# A nanobody against a Morchella FMN-binding protein

A lysine marked this site, projecting from a strand between a proline-bearing loop and a hydrophobic patch, with a helix alongside. The target was the pyridoxamine 5'-phosphate oxidase Alr4036 family FMN-binding domain-containing protein from Morchella. All structures and binding outcomes here were computed, and none was measured experimentally.

Target sequence: MVHSHFPADPEWKVLLQDQLVKQPVNFFQLATVAEASVPHVRTLTLKGFLGETSYSKKSQIPEESRNPSARSDVFFITSNAQQTKFKDLAFSNQVEAVFWIAPAGTQWRIRGHAVVIGGKGELEATGRKELHRHLTTSDPSWSWEKELQKIYDGLDAKSRESFGESEEISEDFRLLVVVPEHIEADMLKPEEKKLHWAVEAEVASKV

Starting nanobody: QVQLQESGGGLVQPGGSLRLSCAASGTFARLLYLGWYRQAPGKERELVASILLSSGISYAESVEGRFTISRDNVKNTLYLQMNSLKPEDTAMYYCRDILKDSWGQGTQVTVSS

Numbering is sequential along each chain, rather than by an antibody scheme. Each variant was compared with its parent, the best design up to that point.

## The strand around Lys193

The first variant changed binder leucine 52 to methionine, glycine 56 to tyrosine and isoleucine 98 to proline. In CDR2, Leu52 had rested against target Lys193 and Leu195, and the Gly56 backbone had hydrogen-bonded to that lysine; Ile98, in CDR3, had met target Pro190. Computed binding went down. No reliable pose emerged, so the cause remained unclear.

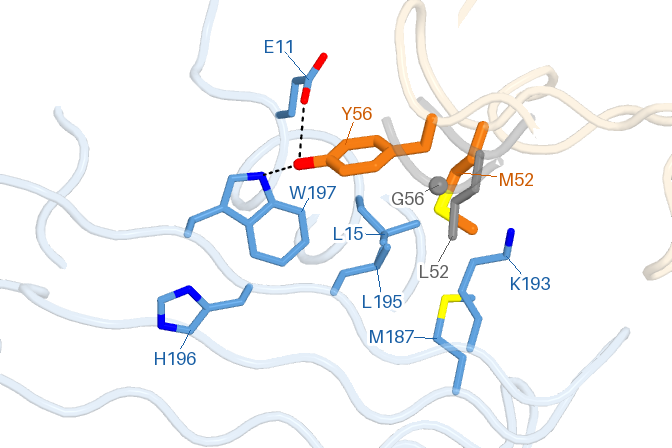
Leucine 52 to methionine and glycine 56 to tyrosine near Lys193 and Leu195, with old side chains gray, new ones orange and target residues blue. Each close-up shows one of several predicted models, with close polar atoms joined by dashes; the discussion ignores those that don't recur across predictions.

Next came phenylalanine 28 to leucine, serine 50 to aspartate and glycine 56 to phenylalanine. Phe28, in CDR1, had made no lasting contact, while Ser50 and Gly56 had both hydrogen-bonded to target Lys193. This variant was predicted to bind far more tightly and became the parent. Asp50 formed a salt bridge with Lys193, Phe56 lay against target Leu195 and Trp197, and framework Leu47 reached target Glu191; Leu28 stayed uninvolved. Charge pairing and hydrophobic burial were both plausible contributors, though neither was isolated.

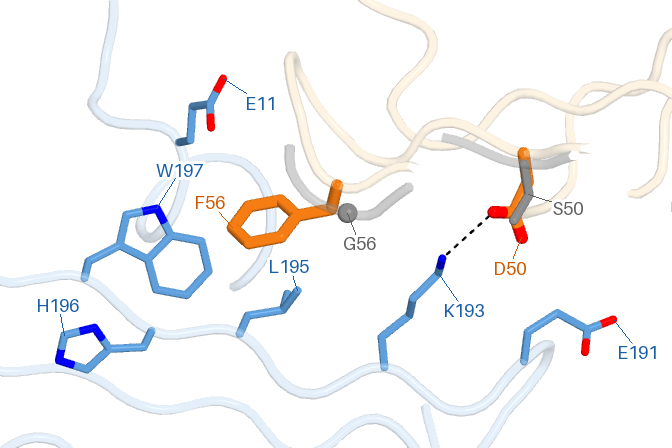
Glycine 56 to phenylalanine and serine 50 to aspartate, with target Lys193, Leu195 and Trp197.

## CDR3 and the Pro190 loop

Binder Ile98 and Leu99 both leaned on target Pro190. Changing isoleucine 98 to alanine and leucine 99 to isoleucine was predicted to improve binding, and both replacements were carried forward. Ala98 only grazed the proline, Ile99 brushed Asp18 and Lys22 on the target helix, and framework Tyr37 gained a hydrogen bond to target Glu191. Less bulk against the loop may have let the framework settle closer.

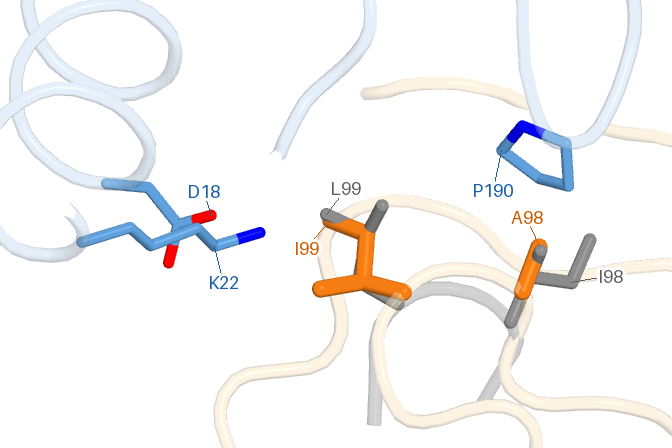
Leucine 99 to isoleucine and isoleucine 98 to alanine, with target Asp18, Lys22 and Pro190.

## CDR2 between helix and strand

Leucine 53 to aspartate altered a binder residue that had nestled against Glu11 and Leu15 of the target helix. This single replacement was predicted to be severely damaging. The model found no dependable pose, but the likely problem was a carboxylate beside Glu11, where a hydrocarbon side chain had covered Leu15.

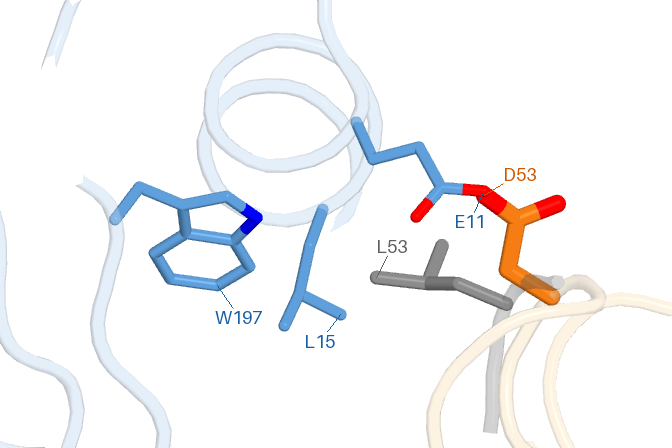
Leucine 53 to aspartate, overlaid on the parent's pose near target Glu11, Leu15 and Trp197.

Aspartate 50 to glutamate was paired with leucine 52 to tryptophan, at the binder's salt bridge to Lys193 and its contact with Leu195. Computed binding fell sharply, and the placement became uncertain. Charge was conserved, so the longer acid or the bulky indole may have fitted poorly.

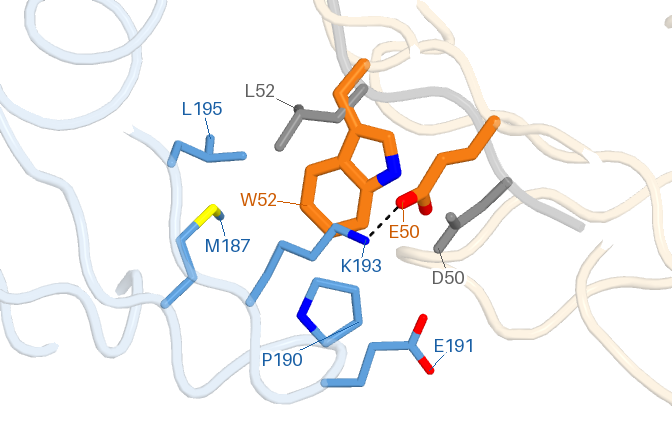
Leucine 52 to tryptophan and aspartate 50 to glutamate, near target Lys193 and Leu195.

## CDR1 and the helix face

Leu32, in CDR1, sat against target Val14 and Asp18. One variant combined leucine 32 to phenylalanine with aspartate 50 to glutamine, at the residue paired with Lys193. It was predicted to bind much more weakly and had no convincing pose. Glutamine removed the charge needed for the salt bridge, but the new ring could also have been responsible.

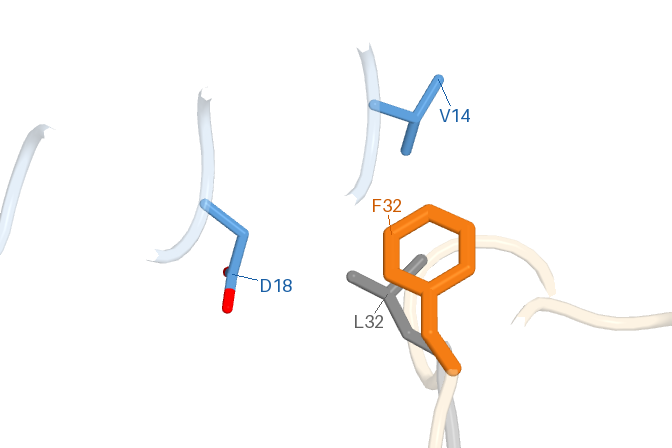
Leucine 32 to phenylalanine, superposed on the parent's pose beside target Val14 and Asp18.

Another took leucine 32 to alanine, phenylalanine 56 to alanine and isoleucine 99 to phenylalanine. The old residues had, respectively, met target Val14 and Asp18, covered Leu195 and Trp197, and skimmed Asp18 and Lys22. The combination was predicted to impair binding greatly. Without a settled pose, lost hydrophobic surface at the alanines was only a plausible explanation.

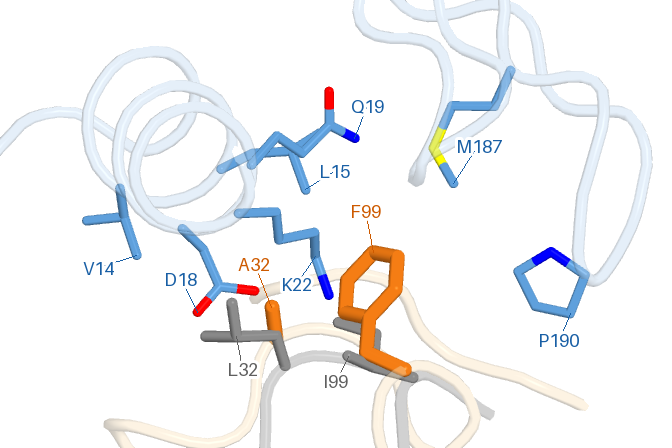
Isoleucine 99 to phenylalanine and leucine 32 to alanine, near target Val14, Asp18 and Lys22.

Leucine 32 to phenylalanine was then tried alone, at the same contact with Val14 and Asp18. Computed binding dropped steeply. The ring still touched both target residues, but binder Tyr33 lost target Met187, and Tyr37 and Leu47 lost Glu191. Extra bulk against the helix probably shifted the nanobody enough to loosen its hold on the loop.

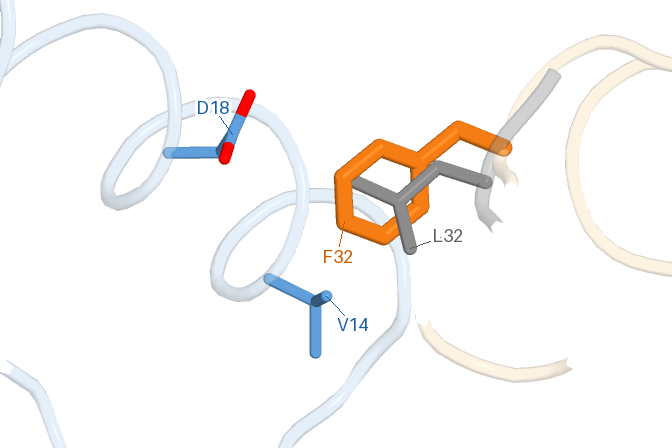
Leucine 32 to phenylalanine, beside target Val14 and Asp18.

Leucine 32 to methionine came with isoleucine 99 to leucine, both at binder positions bordering target Asp18. The pair was predicted to impair binding. Met32 held no steady contact, Leu99 just reached Asp18, and Leu53 lost target Leu15. Binder Leu31 moved onto Leu15 and Asp18, and Tyr37 packed against Glu191, but these gains apparently did not offset the disturbed helix packing.

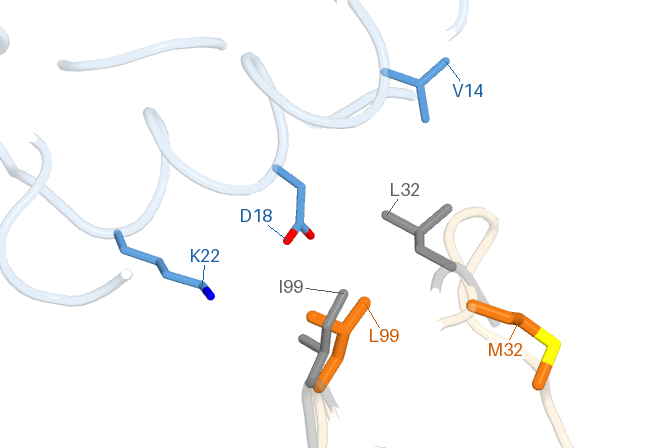
Leucine 32 to methionine and isoleucine 99 to leucine, with target Val14, Asp18 and Lys22.

## Around Met187 and Pro190

Binder Tyr33 spanned target Met187, Pro190 and Lys193, whereas Ile99 lay lightly against the helix. With tyrosine 33 to alanine and isoleucine 99 to valine, the nanobody was predicted to bind far more weakly. It could not be placed with confidence. Losing the broad aromatic surface seemed the likelier cause, though the replacements were not separated.

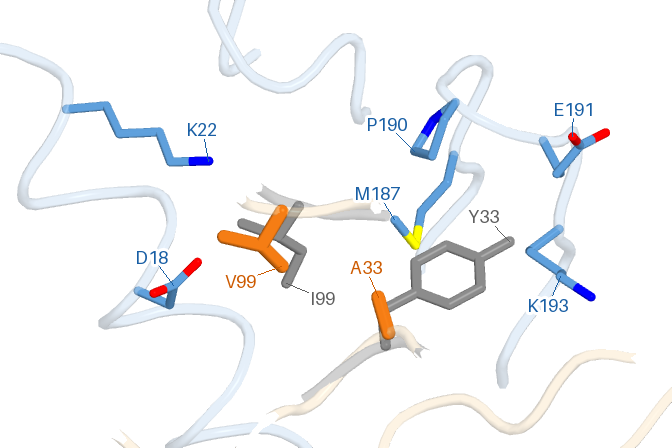
Tyrosine 33 to alanine and isoleucine 99 to valine, laid onto the parent's pose near target Met187, Pro190, Lys193 and Asp18.

Leucine 52 to threonine, arginine 96 to valine and alanine 98 to methionine were made together. Leu52 had contacted target Leu195; in CDR3, Arg96 had grazed Pro190 and Glu191, and Ala98 had grazed Pro190. The set was predicted to be very damaging and gave no trustworthy pose. A hydroxyl beside Leu195, lost charge near Glu191 or renewed bulk at Pro190 could each have mattered.

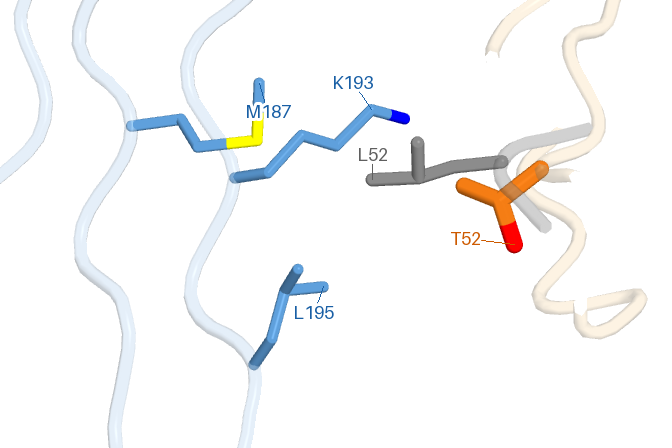
Leucine 52 to threonine, overlaid on the parent's pose near target Met187, Lys193 and Leu195.

## Where the helix meets the strands

Leucine 32 to phenylalanine, facing target Val14 and Asp18, returned alongside serine 55 to alanine, at a CDR2 residue that had skimmed target Glu11. Computed binding went down a long way. Ala55 had no persistent contact, and Phe32 kept its helix partners. Although Tyr33 now touched Glu191, it again lost Met187, while Tyr37 and Leu47 again lost Glu191, suggesting the same displacement by the ring.

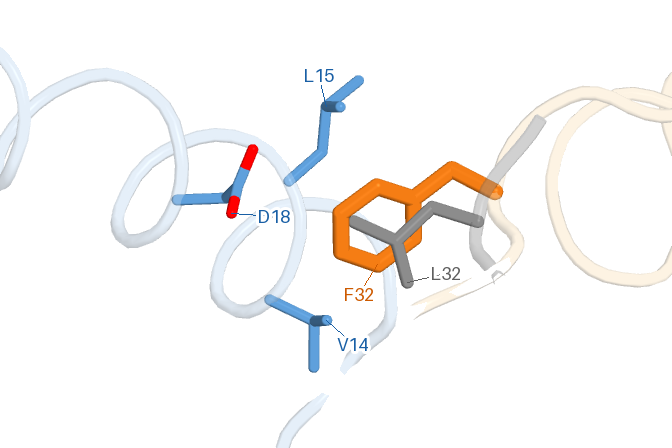
Leucine 32 to phenylalanine, with target Val14, Leu15 and Asp18.

Leucine 52 to valine shortened the binder side chain resting on target Leu195. This was predicted to be advantageous, and the variant became the parent. Val52 lightly touched target Leu15, Met187, Lys193 and Leu195. Binder Tyr33 gained a hydrogen bond to the Glu191 backbone, and Arg96 and Ala98 closed onto Pro190. A compact, nonpolar residue here probably let its neighbours seat more snugly.

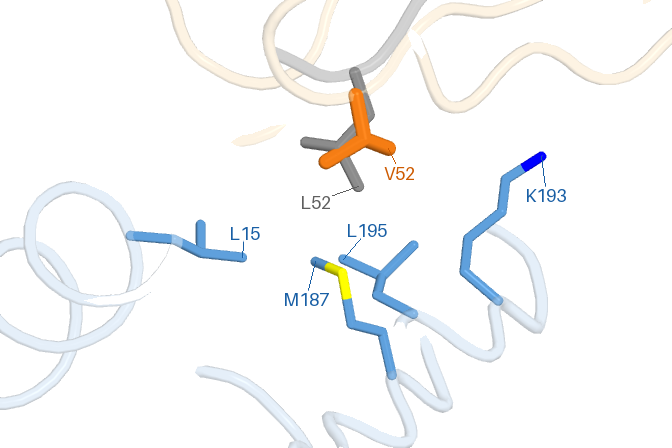
Leucine 52 to valine, among target Leu15, Met187, Lys193 and Leu195.

## The loop and its flanking surfaces

Tyrosine 33 to arginine and arginine 96 to lysine changed binder residues that both lay on target Pro190; the tyrosine had also covered Met187 and Lys193 and bonded to the Glu191 backbone. The variant was predicted to bind more weakly. Arg33 hydrogen-bonded to the backbone of Lys189 and Glu191 and retained Pro190 and Lys193, but left Met187, which Val52 now packed against. Lys96 scarcely reached Pro190. The added hydrogen bonding apparently did not repay the lost packing.

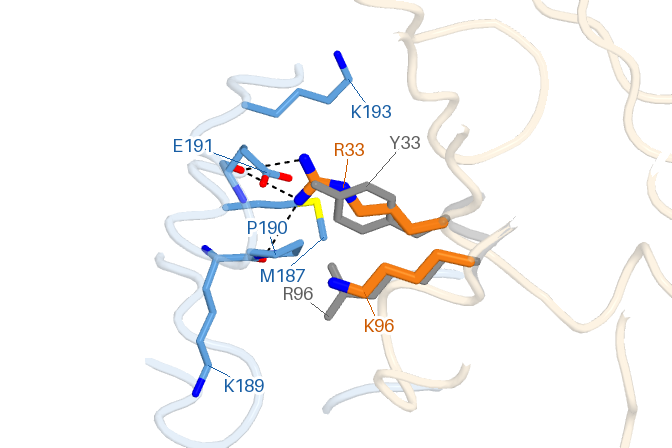
Tyrosine 33 to arginine and arginine 96 to lysine, near target Met187, Lys189, Pro190, Glu191 and Lys193.

Binder Ser54 hydrogen-bonded to target Glu11 through backbone and side chain, while Phe56 covered Leu195 and Trp197. Serine 54 to proline with phenylalanine 56 to arginine was predicted to impair binding severely, and no clear pose resulted. Proline has neither an amide hydrogen nor a hydroxyl to donate, and arginine brought charge to a hydrophobic patch; either might explain the outcome.

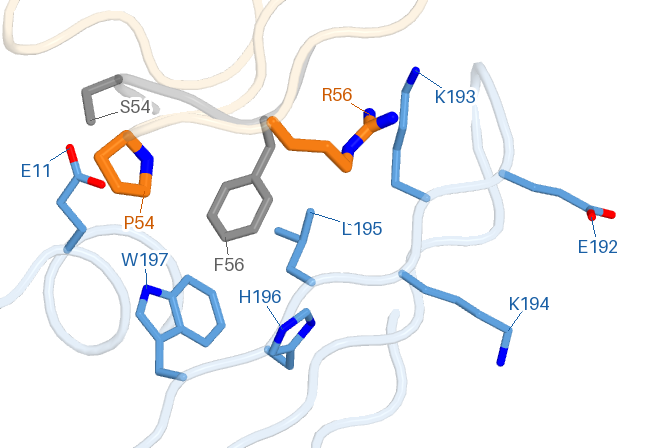
Phenylalanine 56 to arginine and serine 54 to proline, superposed on the parent's pose near target Glu11, Leu195 and Trp197.

## Around Leu15

Leucine 32 to isoleucine, leucine 53 to histidine and arginine 96 to glutamine formed another variant. By now Leu32 contacted target Val14, Leu15 and Asp18, Leu53 contacted Glu11, Leu15 and Trp197, and Arg96 lay on Pro190. Computed binding declined heavily. With no credible pose, disrupted packing around Leu15 was only one possibility.

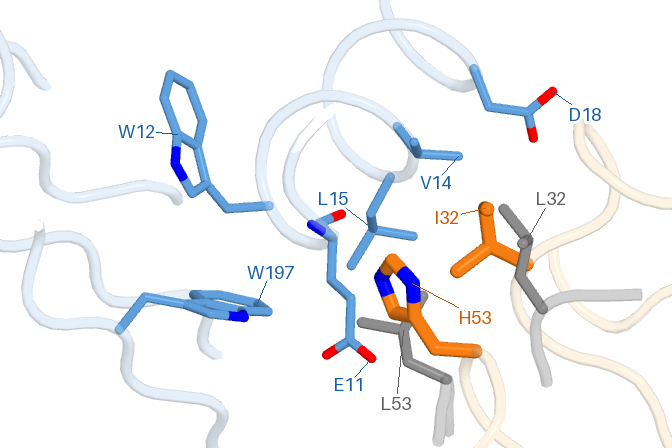
Leucine 53 to histidine and leucine 32 to isoleucine, near target Glu11, Val14, Leu15, Asp18 and Trp197.

In CDR1, arginine 30 to glycine changed a residue without steady target contacts, and leucine 32 to alanine trimmed the one spanning Val14, Leu15 and Asp18. Together they were predicted to be highly damaging. Ala32 retained only Leu15, and Tyr37 lost its bond to target Glu191, although Ile99 gained a backbone hydrogen bond to target Lys22. Alanine was probably too small, and Gly30, still out of contact, may have loosened CDR1.

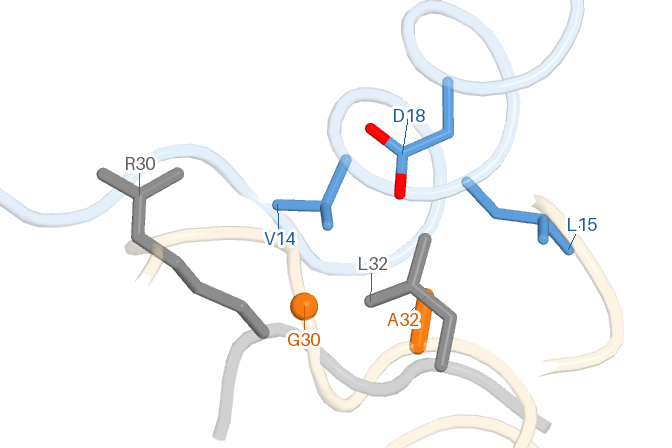
Leucine 32 to alanine and arginine 30 to glycine, with target Val14, Leu15 and Asp18.

Leucine 32 to tyrosine, tyrosine 33 to histidine and serine 58 to glutamine altered, respectively, the binder's contact with the helix, its cover over Met187 and Pro190, and a hydrogen bond to Lys193. This variant was predicted to bind much more weakly, with no stable placement. Crowding by Tyr32 would echo phenylalanine there, but the other replacements could have contributed.

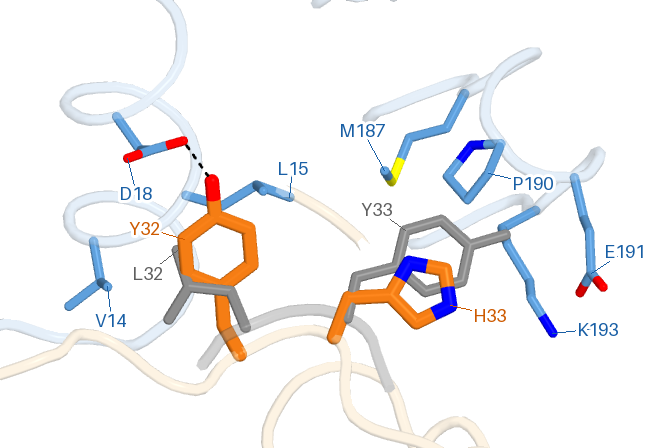
Leucine 32 to tyrosine and tyrosine 33 to histidine, near target Val14, Asp18, Met187 and Pro190.

## The whole interface

The best design was the Val52 variant, which also carried Leu28, Asp50, Phe56, Ala98 and Ile99. It was predicted to bind far more tightly than the starting nanobody, with moderate confidence in the modelled interface.

Final nanobody: QVQLQESGGGLVQPGGSLRLSCAASGTLARLLYLGWYRQAPGKERELVADIVLSSFISYAESVEGRFTISRDNVKNTLYLQMNSLKPEDTAMYYCRDAIKDSWGQGTQVTVSS

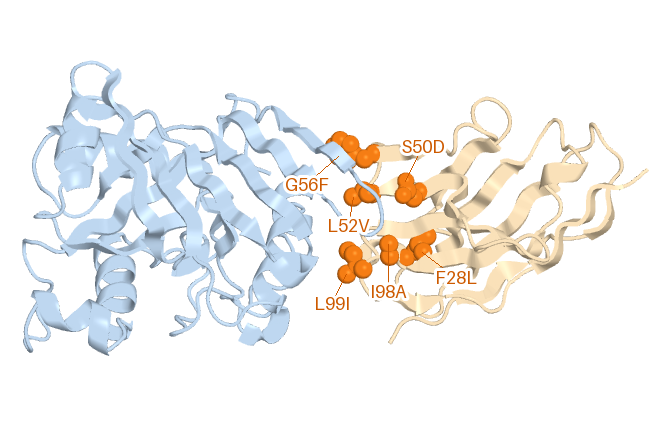
The final complex, with the target pale blue, the binder pale orange and side chains that differ from the start as orange spheres.

The predictions favored a short acid at binder position 50, supported by Ser58, for target Lys193, and phenylalanine at 56 over Leu195 and Trp197, although those replacements arrived together. On the target helix, they favored leucines at 32 and 53 and hydrogen-bond donors at 54 for Glu11. Around the target loop, they favored Tyr33 across Met187 and Pro190, Arg96 and a small residue at 98 against the proline, and framework Tyr37 and Leu47 at Glu191. Between these surfaces, position 52 did best with compact, nonpolar valine.

The clearest things to avoid, each tested alone, were an acid at 53 and phenylalanine at 32. Every other departure from Leu32, and every replacement of Tyr33, Asp50 or Phe56, also came with weaker predicted binding, but always in combination with other changes.